# Fitting a minibinder to the surface of TusB

The surface covered by this binder brought together three kinds of chemistry: a hydrophobic patch where a helix met neighbouring strands, a stretch of accessible backbone near the C terminus, and a polar rim bearing histidines. It belonged to TusB, a sulfurtransferase complex subunit from Colwelliaceae. The binder was a helical miniprotein of 93 residues. All structures and effects on binding described here were computed rather than observed.

The target sequence: MTTLHLIKQSQFNTNVFSLCGALLSKDDAIVLLDDGVYNTKHPEFAALVSALGENVKDNVFVIEHHFVARGLTNLQAQISSIPMTKLVDLSLAHDKTVTW

The starting binder: SSLREEAEREAERLIDAALDAVDEILRESGVPTEKLRKIFEKQLRNGARAGGAEPRTREGVLRAGRDFFGVFFDGPEAREMLRRFEEALRRAQ

Predicted complex (target, then binder):
Amino acid sequence: MTTLHLIKQSQFNTNVFSLCGALLSKDDAIVLLDDGVYNTKHPEFAALVSALGENVKDNVFVIEHHFVARGLTNLQAQISSIPMTKLVDLSLAHDKTVTW
Amino acid sequence: SSLREEAEREAERLIDAALDAVDEILRESGVPTEKLRKIFEKQLRNGARAGGAEPRTREGVLRAGRDFFGVFFDGPEAREMLRRFEEALRRAQ
């Protein structure tokens, strides 16, 4: 069973990225959306992504529209910026979703 | 056992009403209905918020709708769709 994790909150205010990372299964994926896009600017973000499992650390995404709307720039090269149509495809490709 | 069975039937009626409402809202809005309806159904039946499975109650179904429309649609469109969803679910009582 695979899970798509939708993270809507940031490590600036919560521990949700860290908690999500601790609960992942091998073939899971993470999408950062809404205020969750601010995780990409957190001082510990690189370390948090690095600590994810081998298959998951290359499957961390941000919703481009949410990132740009918040005035953010300079997304890390290892993080994929995706359109909403890709989120639809990811949601269908995983057995369930969990919203953080 | 009888109370549990009644709760399950009520939950199924709520889920059916929610699926019908989403289907109608998506069709009237001219968006790709089939993929999004499947996603919403998965969220109602299998999905959870962080910290555990959400109860299959009216409040739980309403929260699922808020998450769905909030994730896949923006601004005034999302608010209008959610308003229509909430109205349709209220009428289905």
């Amino acid at each position: 069973m695979t899970t798509l994790h939708l993270i809507k909150q940031s490590q600036f205010n919560t521990n949700v990225f860290s908690l999500c990372g601790a609960l992942l299964s091998k073939d899971d994926a993470i999408v950062l959306l809404d205020d969750g896009v601010y995780n990409t600017k957190h001082p510990e973000f690189a370390a948090l992504v690095s600590a994810l499992g081998e298959n998951v650390k290359d499957n961390v995404f941000v919703i481009e529209h949410h990132f740009v709307a918040r005035g953010l720039t300079n997304l890390q090269a290892q993080i994929s910026s995706i359109p909403m149509t890709k989120l639809v495809d990811l949601s269908l490709a995983h057995d369930k979703t969990v919203t953080w | 056992s009888s109370l549990r069975e009644e709760a399950e039937r009520e939950a199924e009626r709520l889920i059916d009403a929610a699926l019908d409402a989403v289907d109608e809202i998506l069709r009237e809005s001219g968006v790709p209905t089939e993929k999004l309806r499947k996603i919403f159904e998965k969220q109602l039946r299998n999905g959870a918020r962080a910290g555990g499975a959400e109860p299959r109650t009216r409040e739980g179904v309403l929260r699922a709708g808020r998450d769905f429309f909030g994730v896949f649609f923006d601004g005034p469109e999302a608010r209008e769709m959610l308003r229509r969803f909430e109205e349709a679910l209220r009428r289905a009582q």

At the outset, the binder's helix 2 laid K35, K38 and I39 against the target helix around V88 and L92, while binder residues A48 and A50 paired their backbones with the target's last strand. The binder's helix 3 set V71 and F72 on the hydrophobic patch, and its D67 formed a salt bridge with target K8. A script chose the mutations, and each candidate was built from, and compared with, the best design so far.

## Helix 3 and the hydrophobic patch

Upon mutation V71K, the complex was predicted to form far less readily. Binder V71 had rested against target L33, and with lysine there the binder could not be placed reliably. A likely reason was the cost of pulling a charged group out of water and into a nonpolar contact.

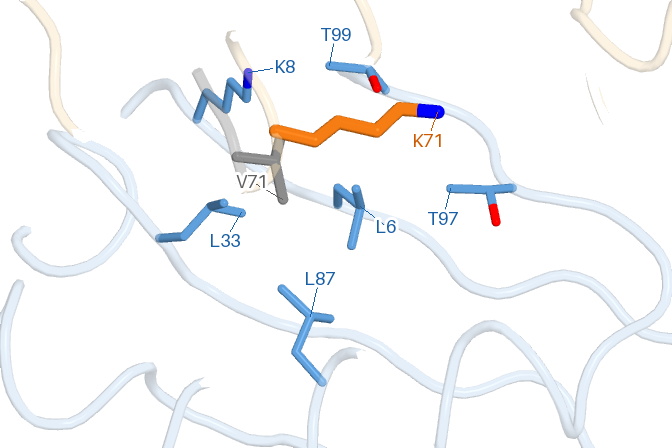
V71K, with the old side chain in gray, the new one in orange, and target residues including L6, L33 and L87 in blue. In every panel, a dashed line is a polar contact in that particular model; some don't hold up in repeat predictions, and the text doesn't count them.

The next mutation, F72V, greatly destabilized the modelled complex. The phenylalanine ring had spanned target M84, L87 and V88, whereas the valine candidate had no dependable binding arrangement. Valine is hydrophobic too, but it was probably too short to cover residues spread over a turn of helix.

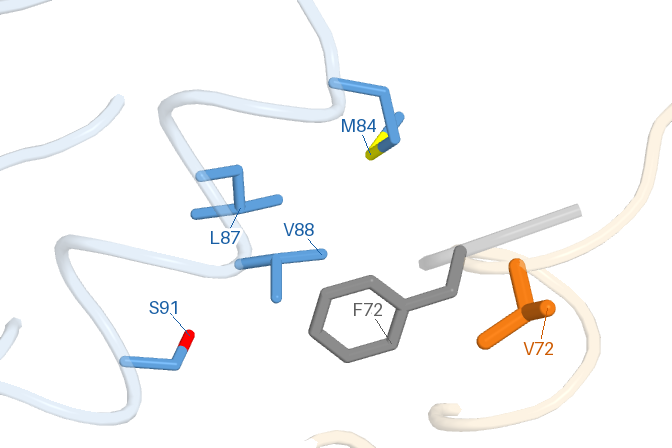
F72V laid onto the earlier design's pose, beside target M84, L87, V88 and S91.

With F72L in place, the binder was expected to bind far worse. Leucine reaches farther than valine, yet no convincing fit replaced the ring's contacts with target M84, L87 and V88. This suggested that the site cared about the size or flat shape of a side chain as well as its greasiness.

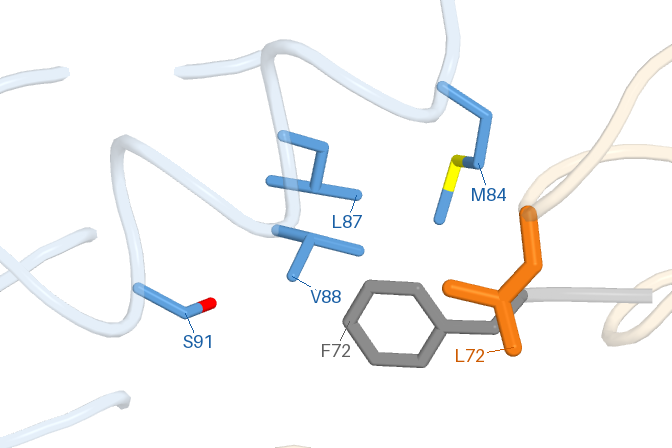
F72L beside target M84, L87, V88 and S91.

Upon V71P, the computed complex formed less readily. Valine's contact with target L33 gave way to an uncertain placement of the binder. Proline lacks the backbone NH that a helix uses for hydrogen bonding, so it may have distorted the end of helix 3, right beside binder F72.

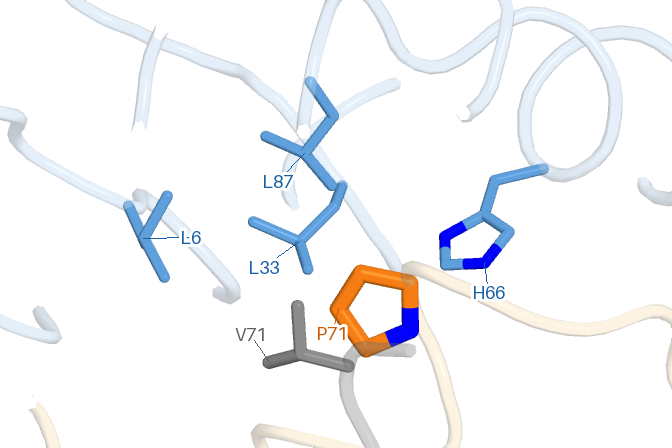
V71P with target L6, L33, H66 and L87.

## Helix 2 and the end of the target helix

The predicted effect of K42I was a less stable complex. Binder K42 had donated hydrogen bonds to the backbone of target L92 and H94, where the helix ended and left carbonyl oxygens available. Isoleucine cannot make those bonds and also branches close to its own backbone. With no trustworthy pose for this candidate, the two differences could not be separated.

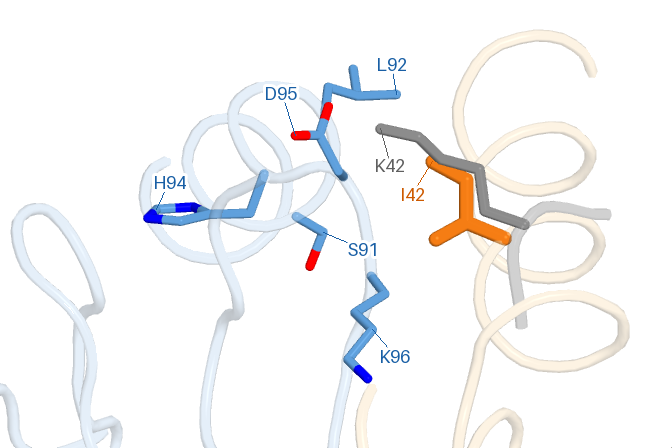
K42I near target S91, L92, H94, D95 and K96.

With K42H, predicted binding was far worse. Lysine's bonds to target L92 and H94 were replaced by no well-defined interface. Histidine can form hydrogen bonds, so polarity alone seemed insufficient, and its short, rigid ring may have suited the space less well than a flexible chain.

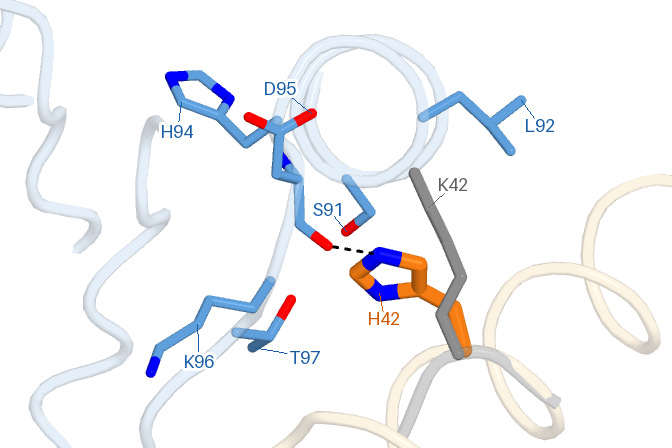
K42H with target S91, L92 and H94 through T97.

Upon N46D, the modelled complex formed less readily. Binder N46 had only brushed target D95 and K96, and the aspartate version could not be positioned with confidence. Because the mutation added a negative charge with little change in shape, repulsion from target D95 was a plausible cause.

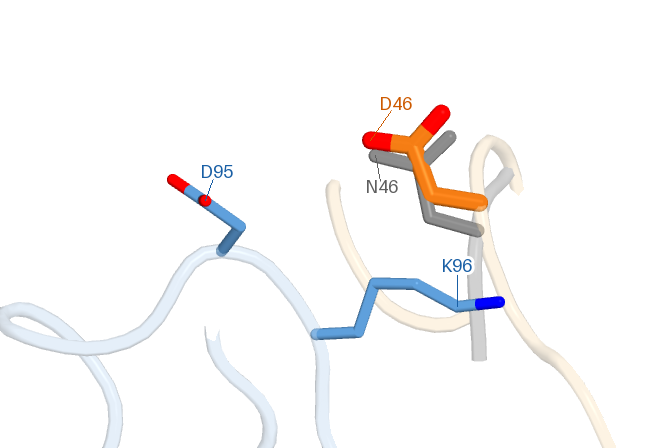
N46D next to target D95 and K96.

## Along the target's C-terminal strand

Together, A48E and F72E strongly destabilized the predicted complex. Binder A48 had paired its backbone with target T97 and T99, and binder F72 had covered target M84, L87 and V88. The double mutant had no reliable docking geometry. A carboxylate on the hydrophobic patch was a natural suspect, but the pair did not reveal either mutation's share.

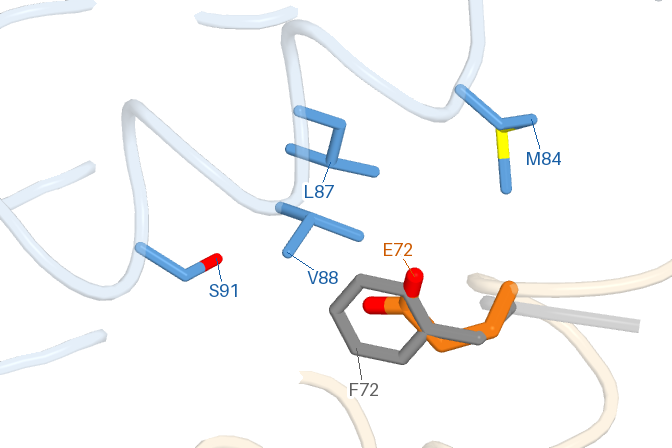
F72E, one of the paired mutations, beside target M84, L87, V88 and S91.

With N46Q and E59S in place, the binder was predicted to bind better, and this candidate replaced the starting design as the best so far. Where asparagine had grazed the surface, the longer glutamine hydrogen-bonded to the backbone of target D95 and leaned on target K96. Binder position 59 made no consistent target contact before or after.

The interface also shifted elsewhere. Binder V71 gained contact with target L6, while binder A48 and A50 gave up their backbone pairing with the target strand. Glutamine's extra reach offered a plausible explanation for the gain, but an indirect effect of E59S could not be excluded. Both mutations were carried forward.

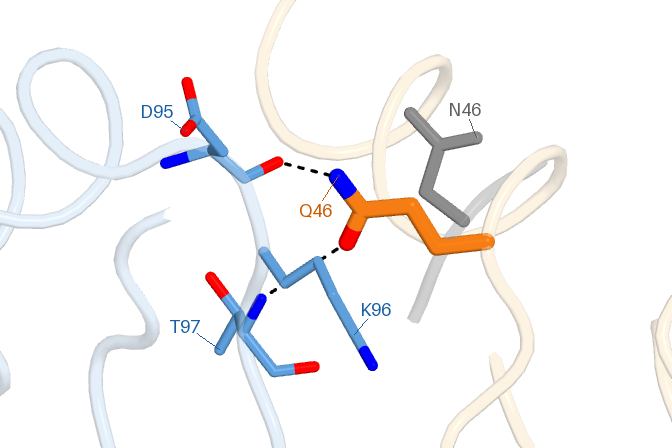
N46Q alongside target D95, K96 and T97.

Upon A48R, the complex was computed to form less readily. Binder A48 by then had no lasting contact with the target. Arginine restored its backbone pairing with target T97 and T99, and binder A50 bonded to target T99 again, but binder Q46 lost its bond to target D95. The two arrangements may have competed, and recovering the strand pairing did not make a better design.

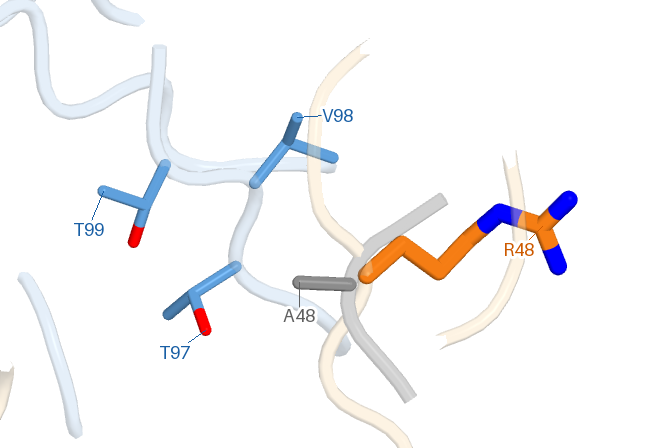
A48R beside target T97, V98 and T99.

Mutation Q43K stabilized the modelled complex and was kept in the best design so far. Glutamine had made only glancing contact with target T97, whereas lysine hydrogen-bonded to its backbone. Binder D67 also gained a hydrogen bond to target T99, while binder Q46 released the backbone of target D95. Lysine's long chain and terminal amine were probably well suited to reaching a carbonyl on this strand.

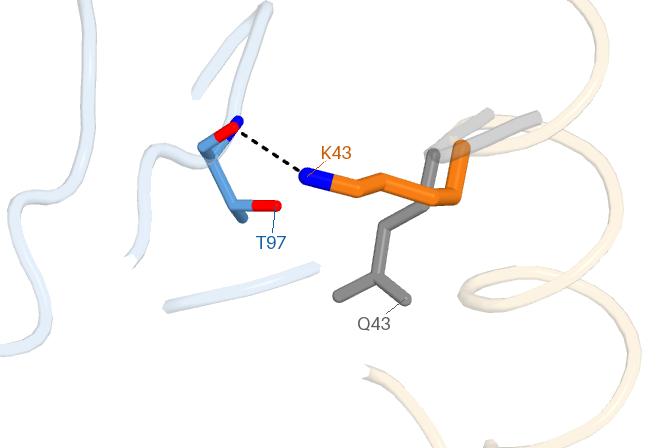
Q43K and target T97.

## The target loop between helix and strand

With K42Q in place, the binder was expected to bind worse. In the best design so far, binder K42 bonded to the backbone of target S91, L92 and H94, but glutamine merely skimmed S91 and L92. Binder K43 and Q46 also lost their bonds to the backbone of target T97, although Q46 regained its bond to target D95. The penalty may have come partly from this disturbance of the neighbours.

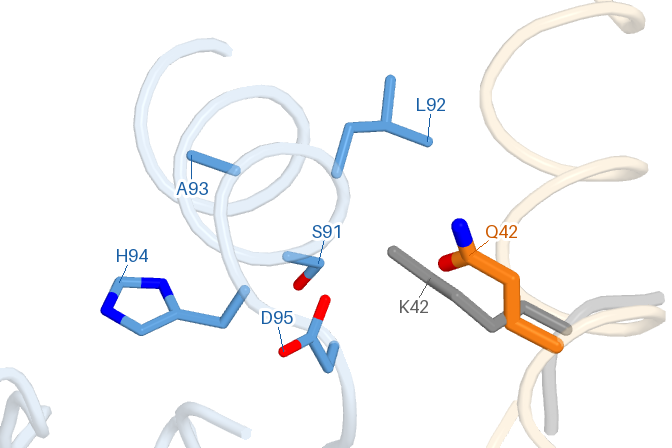
K42Q with the target stretch from S91 to D95.

Upon K42M, the predicted complex formed about as readily as before, and lysine was retained. Methionine gave up lysine's hydrogen bonds and only lightly touched target S91, L92, H94 and D95. Unlike glutamine, it spared the neighbouring bonds to target T97, and a close approach between the negative charges of binder D74 and target D34 disappeared. Lysine's own bonds therefore seemed dispensable in this setting, or their loss was offset.

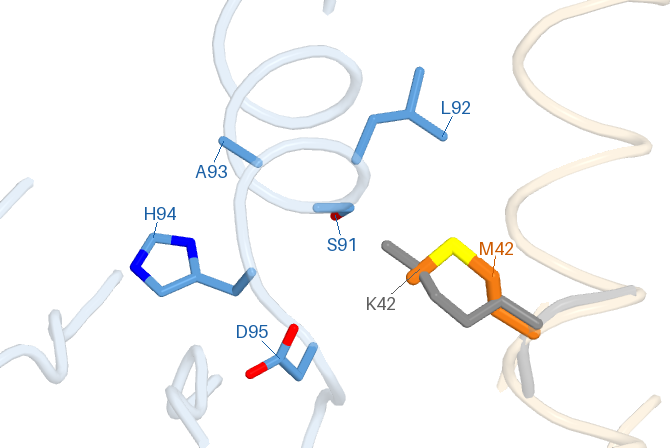
K42M near target S91, L92, A93, H94 and D95.

## The target helix and the polar rim

The combination of L36F and D74L greatly destabilized the computed complex. Binder L36 had just reached target V88, while binder D74 had hydrogen-bonded to target H65 and H66 despite sitting near target D34. No credible pose emerged for the pair. Leucine removed the like-charge pairing but also the capacity for those bonds, and phenylalanine added bulk, so either mutation could have been responsible.

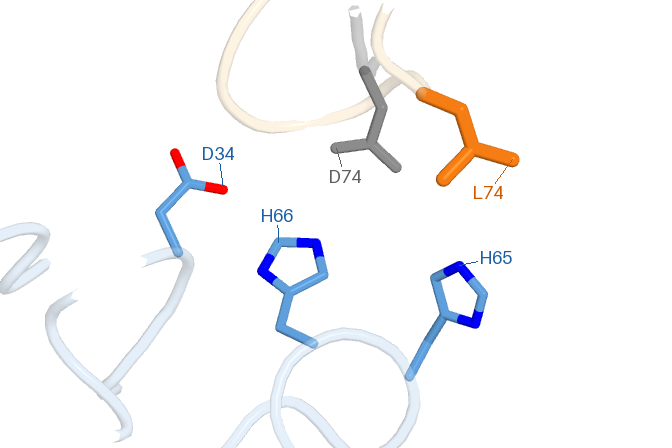
D74L, one of the paired mutations, with target D34, H65 and H66.

With F72Y in place, the binder was predicted to bind better, making this the new best design so far. Tyrosine preserved the ring's packing against target L87 and V88, and added both packing and a hydrogen bond with target S91. Binder K43 also gained a further hydrogen bond to target T97. Tyrosine appeared to suit a hydrophobic patch bordered by a serine, offering a ring to the former and a hydroxyl to the latter.

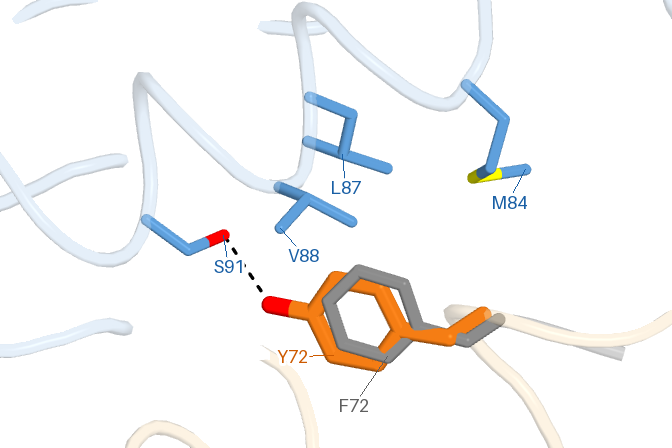
F72Y beside target M84, L87, V88 and S91.

Upon Y72L and D74T together, the modelled complex formed far less readily. The tyrosine had engaged target L87, V88 and S91, and the aspartate had bonded to target H65 and H66 while resting against H66. With both replaced, the binder's position was uncertain, and this candidate alone could not apportion the damage.

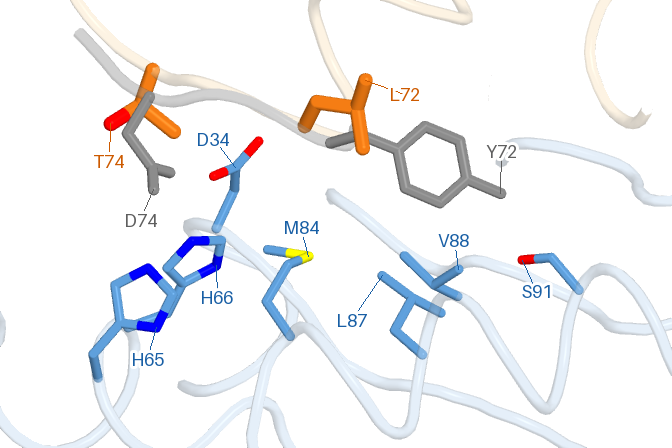
Y72L and D74T laid onto the earlier design's pose, with target residues including H65, H66, L87, V88 and S91.

On its own, Y72L sharply destabilized the predicted complex. The ring's packing and its bond to target S91 gave way to no dependable fit. Leucine at this position was thus enough for a large loss, as it had been in the starting design, which left the effect of D74T unknown.

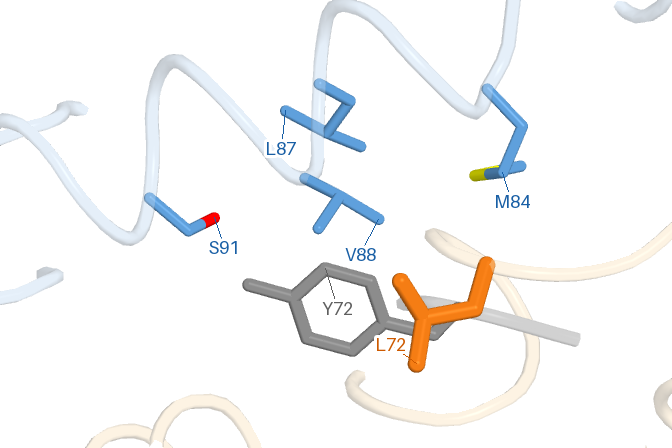
Y72L with target M84, L87, V88 and S91.

## Around target S91

With K42R, the binder was expected to bind about the same, so lysine stayed. Arginine kept hydrogen bonds to the backbone of target S91 and H94, traded target L92 for D95 as a partner, and lay against D95. Meanwhile, binder Q46 lost its bond to the backbone of target T97. The gains and losses seemed roughly to balance.

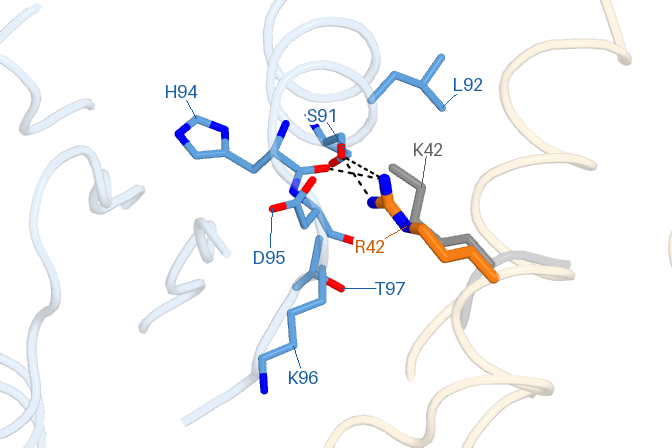
K42R near target S91, L92 and H94 through T97.

Upon Y72H, the complex was predicted to form far less readily. Tyrosine had covered target L87 and V88 and bonded to target S91, but the histidine candidate could not be docked with confidence. Although histidine is aromatic and can hydrogen-bond, its smaller, more polar ring was probably a poor cover for this patch.

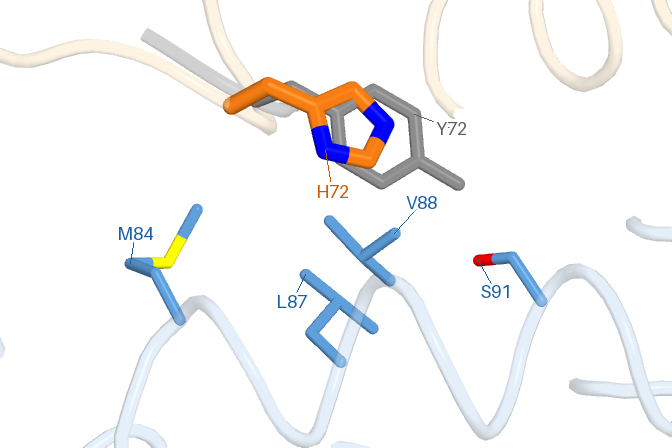
Y72H beside target M84, L87, V88 and S91.

## The interface as a whole

The best design overall was the F72Y candidate, which also carried Q43K, N46Q and E59S. It was predicted to bind far better than the starting design, and its interface was modelled with confidence.

Its sequence: SSLREEAEREAERLIDAALDAVDEILRESGVPTEKLRKIFEKKLRQGARAGGAEPRTRSGVLRAGRDFFGVYFDGPEAREMLRRFEEALRRAQ

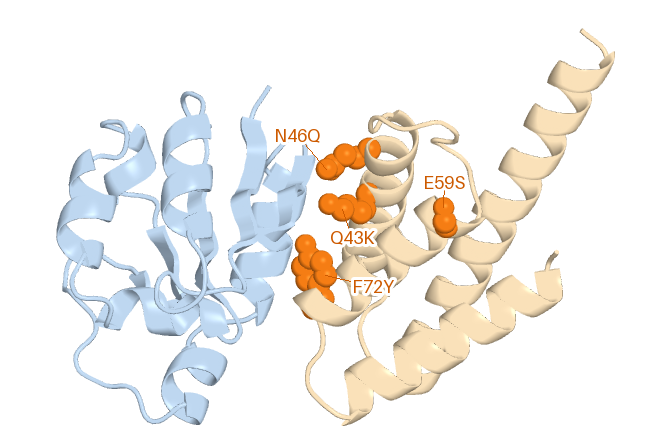
The final complex, with the target in pale blue, the binder in pale orange, and side chains that differ from the start as orange spheres.

Above all, the predictions favored a large aromatic ring at binder position 72, lying on target L87 and V88. Tyrosine, which also bonded to target S91, did best, while valine, leucine and histidine fared far worse. At binder position 71, they preferred the small, hydrophobic valine, which ended up against target L6, to lysine or proline. Binder K35 and I39 covered target V88 and L92, with K35 also forming a salt bridge to target D89, and binder D67 bonded to target T99, although these positions were never varied.

Along the target's loop and strand, the predictions favored long, flexible side chains. These were lysine at binder position 43, glutamine at 46 (introduced only together with E59S), and lysine, arginine or methionine at 42. They argued against isoleucine, histidine or glutamine at 42, aspartate at 46, and arginine at 48, even though the last restored backbone pairing. At the rim, binder D74 bonded to target H65 and H66, and keeping it was the cautious choice, since it was never replaced alone.